Student: The target is acyl-coenzyme A thioesterase THEM4 from an Armatimonadota bacterium.

Target sequence: MRAEFTPSQLHVGYDGVVHGGIIAALIDDALANIWFVRGQEALTAKIEVRFREEVRPGERLLISAHPTGAKAGLMTGRAEVARADGSIVAEGSGFLTVKGLS

Starting binder: SEESVEFRLPYTVRADSAEELERKFREVERQAAEEIRRIAREEGVSPRMEALLRRQAGFLLLLDYIAARAAAEREGIVFVEGPLSFRISI

A model of the two together, with the target as the first chain:
């Protein structure tokens, strides 16, 4: 699973820097999309995000995510947010559970 | 990952109240849904990709709306200029 997104001035949190919550939301979304494309709706139970570099509006972000495990209604994944030049601005991992028991 | 789609929808919203802002963002959501339906019908994306496009567009518009709502509360008038733009690959 891969995505591209360019934050704008609308997403700025502090003095020209894209809000960390936007970056964390992109990671959470990417982790969920791994399973969504496999026909699974999952609820995030936990994510861990490491912010490495500040992001400014106008920077094109390359988001990638892949599964790291799936068993008994627990799904795990890892995600990465990079610039076009390959520098890593953030990385994350998460545990997700299957949504909507009957 | 073989299937990839780039989505772009220009939009603008100017609003003087939370009610107007919400109404106009709902209109952008409808426009996004219509454009995704057109892409799916005319360009032949898989049903799974169509569902993902809808999810992604809704997610990114929600982020835009939340930020615009906060700006409107501080400043009373808000102007948001798109586009809603992203690429996604599976």
């Amino acid at each position: 699973m891969r995505a591209e997104f360019t934050p704008s001035q609308l997403h700025v949190g502090y003095d020209g820097v894209v809000h960390g919550g936007i970056i964390a939301a992109l990671i959470d979304d990417a982790l969920a999309n791994i399973w969504f494309v496999r026909g699974q709706e999952a609820l995030t139970a936990k994510i861990e995000v490491r912010f490495r570099e500040e992001v400014r509006p106008g920077e094109r972000l390359l988001i990638s995510a892949h599964p790291t495990g799936a068993k008994a209604g627990l799904m795990t994944g890892r995600a990465e947010v990079a610039r076009a030049d390959g520098s890593i601005v953030a990385e994350g991992s998460g545990f997700l559970t299957v949504k909507g028991l009957s | 990952s073989e299937e990839s789609v780039e989505f772009r929808l220009p939009y603008t919203v100017r609003a003087d109240s939370a009610e107007e802002l919400e109404r106009k963002f709902r209109e952008v959501e409808r426009q996004a849904a219509e454009e995704i339906r057109r892409i799916a019908r005319e360009e032949g994306v898989s049903p799974r990709m169509e569902a993902l496009l809808r999810r992604q567009a809704g997610f990114l518009l929600l982020l835009d709306y939340i930020a615009a709502r906060a700006a409107a509360e501080r400043e009373g008038i808000v102007f948001v200029e798109g586009p809603l733009s992203f690429r996604i690959s599976i």

Tutor: All structures and effects on binding here are a model's predictions, and none has been measured.

Student: What does A71L do in the binder?

Tutor: It is predicted to be beneficial, and this variant becomes the incumbent, the design that further changes build on. Position 71 lies in the binder's second helix, where neither alanine nor leucine keeps a steady hold on the target. The larger side chain may fill space within the binder, but the contacts do not explain the gain.

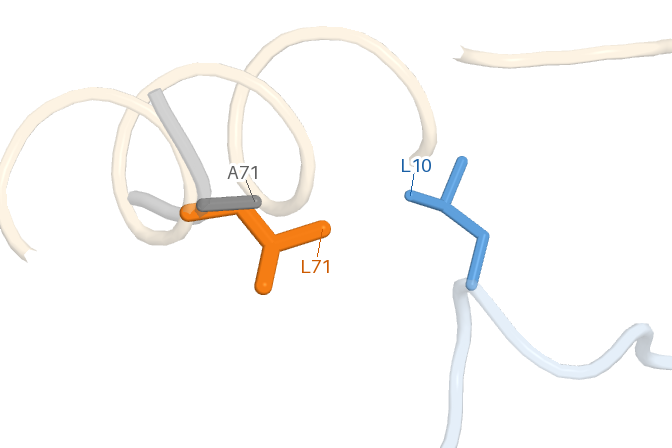
A71L is shown near target Leu10, with the old side chain gray, the new one orange and the target blue. Throughout, dashed lines are the polar contacts of just the one model drawn; the text goes by what most predictions agree on, which may be fewer bonds.

Student: What about D64S+L71M?

Tutor: That pair is expected to hurt, so Asp64 and Leu71 stay. In the second helix, Asp64 rests against target Leu10 and hydrogen-bonds to target His11. Serine keeps only the hydrogen bond, Met71 merely grazes Leu10, and binder Leu63 loses target Ile22. Thinner packing may be the cost, though neither change can be blamed alone.

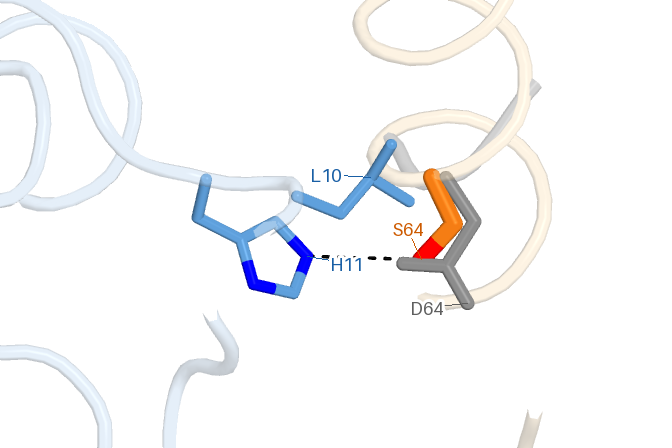
D64S is shown with target Leu10 and His11.

Student: How does P83T fare?

Tutor: It is predicted to be deleterious and is dropped. Neither residue at this site in the binder's third strand steadily touches the target. Elsewhere, binder Arg48 loses its hydrogen bond to the backbone of target Val37, binder Ile90 leaves that valine, and binder Leu63 leaves target Ala25. Proline restricts the backbone, so it may help position other residues.

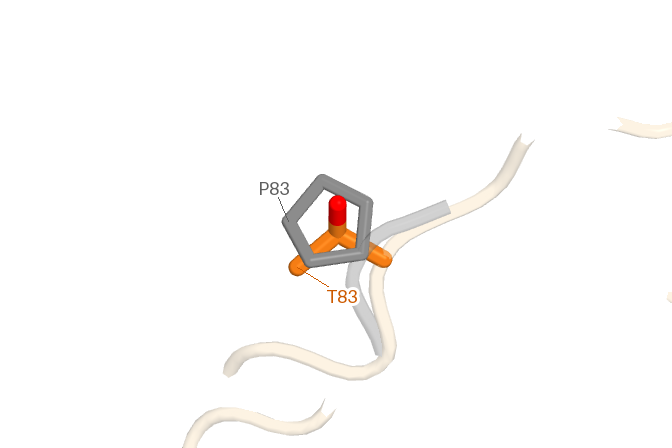
P83T is shown with no target residue close enough to draw.

Student: And R87M?

Tutor: The prediction is neutral, and the incumbent keeps Arg87. In the third strand, arginine and methionine both lie against target Glu4 and form a backbone-to-backbone hydrogen bond with it. Such strand pairing needs no particular side chain, which probably accounts for the tolerance.

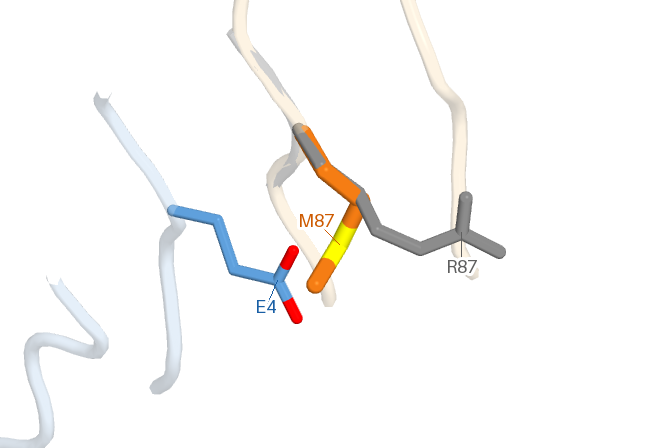
R87M appears beside target Glu4.

Student: What happens with F59I?

Tutor: This change is expected to hurt, so Phe59 remains. From the second helix, its ring spreads across Ala25, Leu26 and Asp29 on a target helix, whereas isoleucine reaches only Asp29. Being hydrophobic is apparently not enough here, and the breadth of the ring seems to matter.

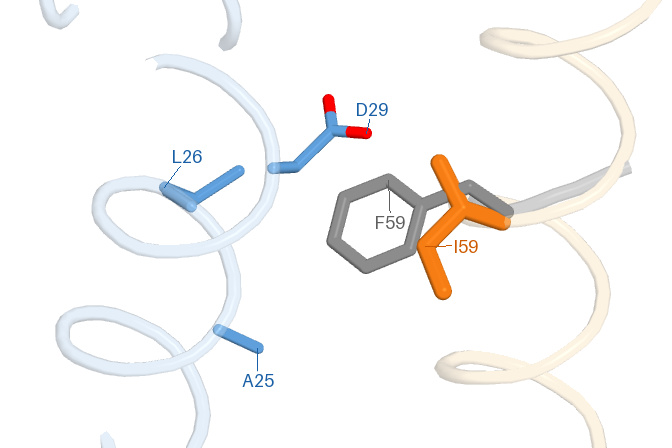
F59I is shown with target Ala25, Leu26 and Asp29.

Student: How does R55K+Q56R compare with the incumbent?

Tutor: It is predicted to be strongly deleterious and is set aside. Both positions are in the second helix. Lys55 preserves the arginine's hydrogen bond to target Asn33 and its contact with target Phe36, adding a salt bridge to target Asp29. Arg56 also pairs with Asp29, but gives up the glutamine's hydrogen bonds to Asp29 and Asn33. Binder Ile88 gains target Ala3.

Glutamine's amide can both donate and accept hydrogen bonds, and may fit here in a way that added charge cannot replace. The effects of the two changes are not separated, however.

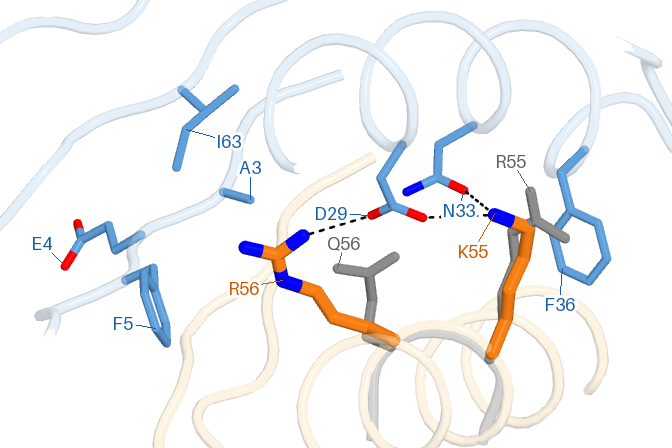
R55K+Q56R is shown with target residues including Asp29, Asn33 and Phe36.

Student: What comes of R55Q+S89D?

Tutor: Together they are expected to hurt badly, and neither is kept. Gln55 still meets target Phe36 but lacks the hydrogen bond to target Asn33. In the third strand, Asp89 retains serine's backbone pairing with target Arg2. Binder Leu63 and Ile88 also lose target Ile22 and Met1, respectively. The missing bond to Asn33 is a plausible cause, but the aspartate could contribute too.

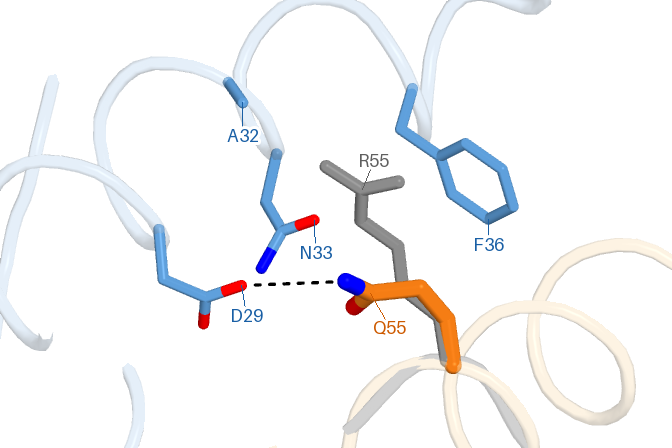
R55Q is shown among target Asp29, Ala32, Asn33 and Phe36.

Student: What is the prediction for L60F?

Tutor: It is expected to help, and Phe60 joins Leu71 in the new incumbent. Leucine at this second-helix position touches target Phe5, while phenylalanine reaches target Leu26 as well. The larger ring may better fill the hydrophobic space between the target's strand and helix. The gain comes even though binder Leu63 loses target Ala25 and binder Ile88 loses target Met1.

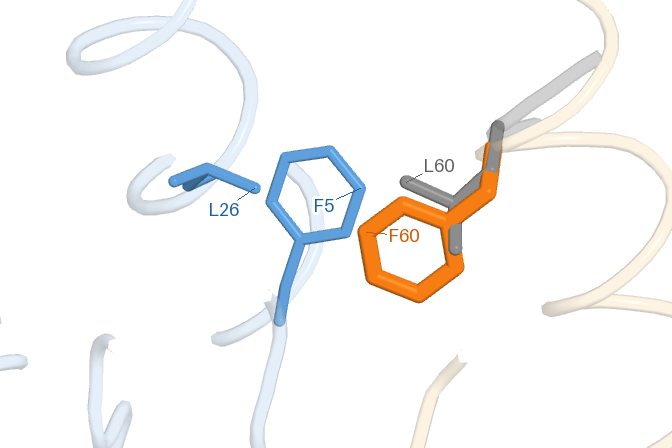
L60F appears with target Phe5 and Leu26.

Student: How about F86Y?

Tutor: That variant is predicted to be neutral, so Phe86 stays. Either ring on the third strand only brushes target Glu4, and the added hydroxyl finds no new partner on the target.

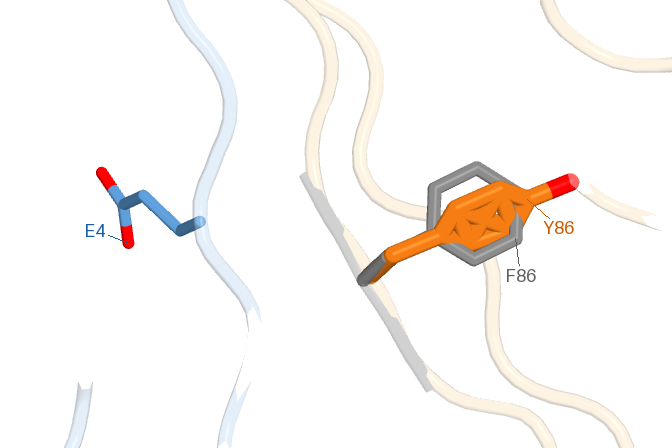
F86Y is shown near target Glu4.

Student: What does R87E do?

Tutor: It is predicted to be deleterious, leaving the incumbent as it is. The backbone hydrogen bond and the packing with target Glu4 both survive, but the binder now places a negative charge beside that acidic residue. Repulsion is the likely reason, more than the loss of a positive charge, since uncharged methionine is tolerated.

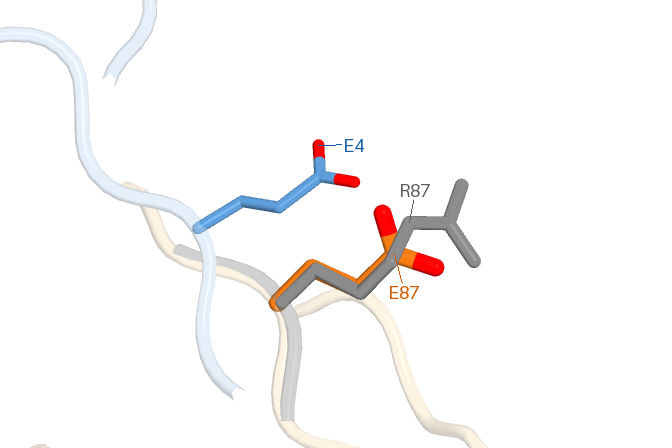
R87E is shown beside target Glu4.

Student: And R87W, at the same position?

Tutor: It is expected to make little difference, and Arg87 is retained. Tryptophan keeps the backbone bond to target Glu4 and stretches along target Arg2, Ala3 and Glu4. Binder Ile88 regains target Met1, but binder Glu2 loses a salt bridge to target Arg2. These shifts may cancel, so wider coverage need not mean a better design.

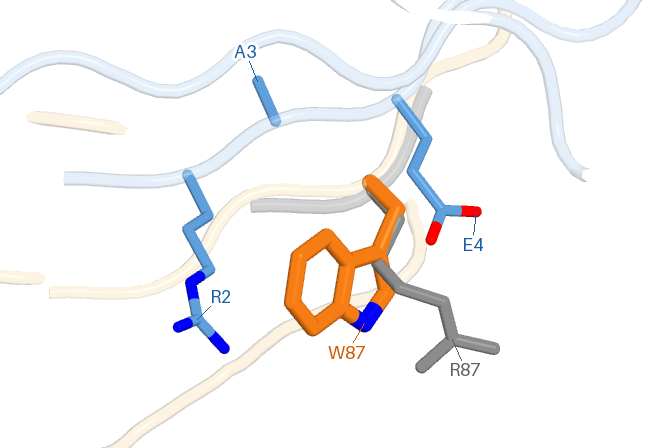
R87W is shown with target Arg2, Ala3 and Glu4.

Student: Where does F59T leave the design?

Tutor: The change is predicted to be strongly deleterious and is discarded. Threonine touches target Asp29 and hydrogen-bonds to it, but lacks the ring's contacts with target Ala25 and Leu26. Binder Leu63 picks up Ala25 without rescuing the variant. As with isoleucine, a shorter, branched side chain seems to cover this patch poorly, and a polar bond does not appear to compensate.

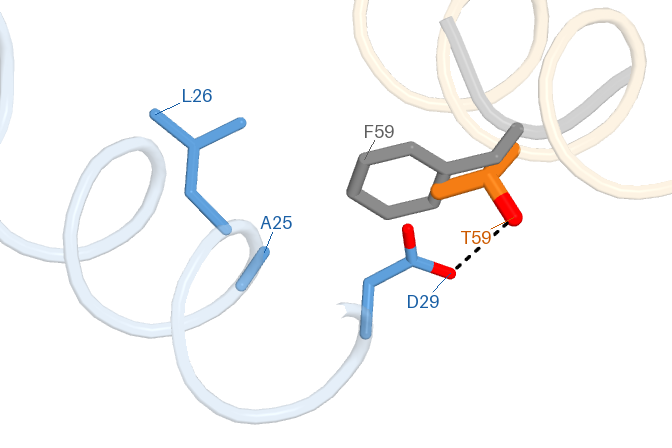
F59T appears with target Ala25, Leu26 and Asp29.

Student: What about Q56R+F59N?

Tutor: This pair is expected to hurt a great deal, so the incumbent stands. Arg56 again trades hydrogen bonds with target Asp29 and Asn33 for a salt bridge to Asp29. Asn59 hydrogen-bonds to that same aspartate, and the ring's packing is gone. Binder Leu63 gains target Ala25, while binder Glu2 loses its bridge to target Arg2. Neither change is isolated, but the result fits a preference for glutamine at 56 and a ring at 59.

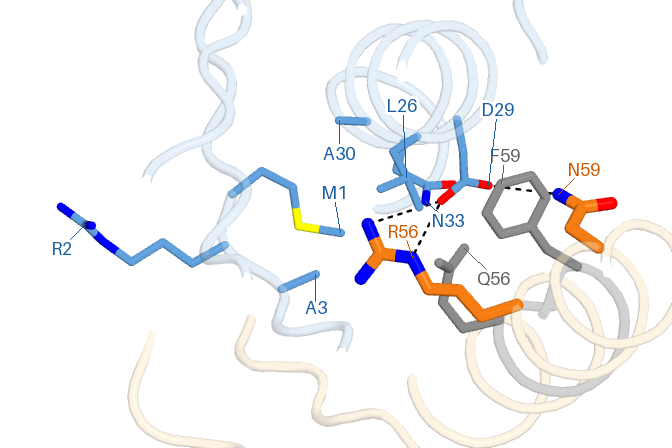
Q56R+F59N is shown with target residues including Leu26, Asp29 and Asn33.

Student: How does A67G+G82P turn out?

Tutor: It is predicted to be beneficial, and both changes enter the incumbent. Ala67 in the second helix leans on target Leu10, which glycine scarcely reaches. Meanwhile Pro82, in a binder loop, settles against Leu10 where Gly82 has no lasting contact. Proline may take over the packing and stiffen the loop, though the credit belongs to the pair. Binder Phe60 also loses target Leu26, so that contact appears dispensable in this setting.

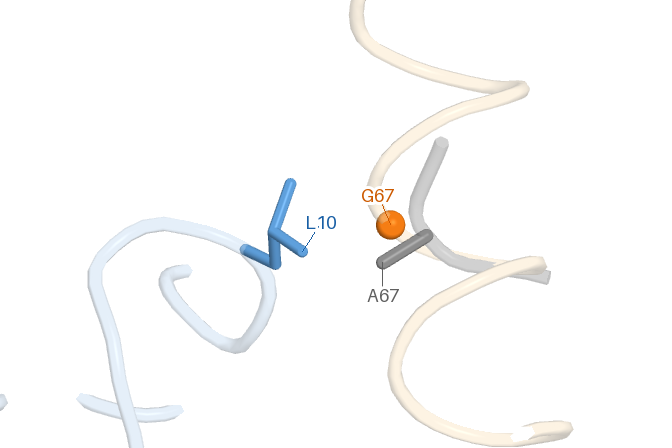
A67G is shown next to target Leu10.

Student: What is the effect of R38E?

Tutor: A neutral result is predicted, and Arg38 stays. This position is in the binder's first helix, with no stable target contact for either charge. Binder Ser89 gains packing against target Arg2, and binder Arg48 loses its hydrogen bond to the backbone of target Val37, with no clear net effect.

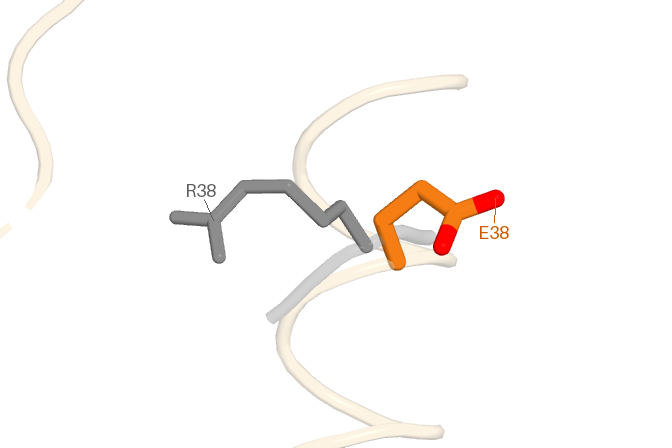
R38E is shown with no target residue near enough to include.

Student: And S89T?

Tutor: It is expected neither to help nor to hurt, and is not adopted. Threonine keeps the third strand's backbone hydrogen bond to target Arg2 and also nestles against that residue. Its extra methyl group seems to add little to the pairing.

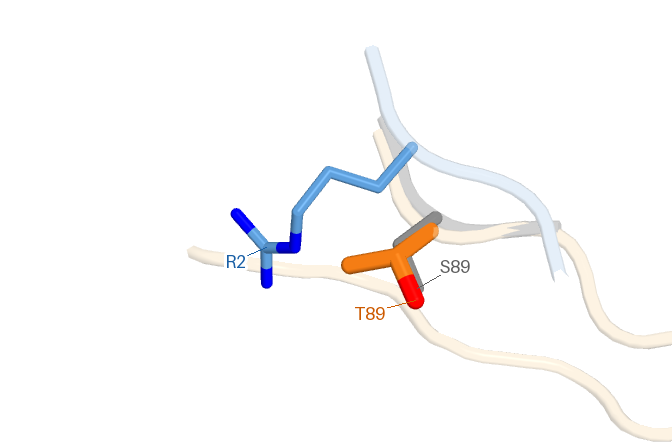
S89T appears beside target Arg2.

Student: Which design is best overall?

Tutor: The incumbent carrying A71L+L60F+A67G+G82P. Together these changes are predicted to be strongly beneficial relative to the start, and the interface is modelled with confidence.

Final binder: SEESVEFRLPYTVRADSAEELERKFREVERQAAEEIRRIAREEGVSPRMEALLRRQAGFFLLLDYIGARALAEREGIVFVEPPLSFRISI

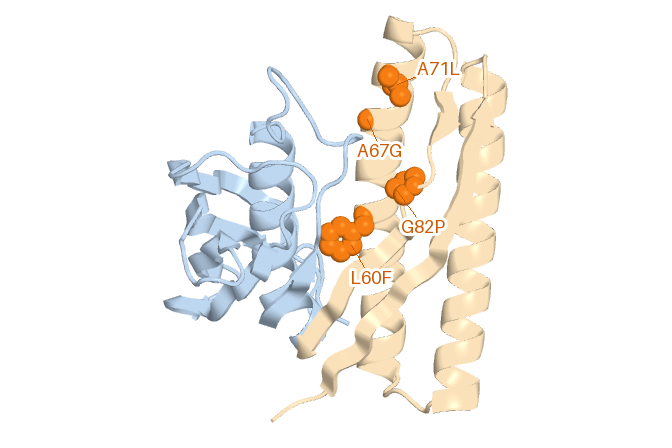
The final complex shows the target in pale blue and the binder in pale orange, with side chains that differ from the start as orange spheres.

Student: So what does this target want from a binder?

Tutor: The predictions favor a helix laid against the target's helix, with a strand paired alongside target Arg2 and Glu4. On the binder helix, they favor a broad ring at 59 over target Ala25, Leu26 and Asp29, and another at 60 against target Phe5. They also favor keeping binder Gln56 and Arg55 for hydrogen bonds around target Asp29 and Asn33, though that evidence comes from paired changes. Binder Arg48, Ala51, Leu52 and Ile90 cover the area around target Phe36 and Val37, and binder Leu63 meets target Ile22, but no variant changes them.

Around target Leu10, the preferred arrangement has nonpolar binder Val80 and Pro82, together with Asp64, which also bonds to target His11. Binder Gly67 comes with Pro82, while Leu71 and Pro83 are favored without steady target contact. Binder positions 87 and 89 pair through the backbone and accept some variety, although Arg87 also forms a salt bridge with target Glu4 in the final model.

The predictions argue against smaller or polar residues at 59, a negative charge at 87, threonine at 83, and combinations that give up hydrogen bonds to target Asn33, even when they gain a salt bridge.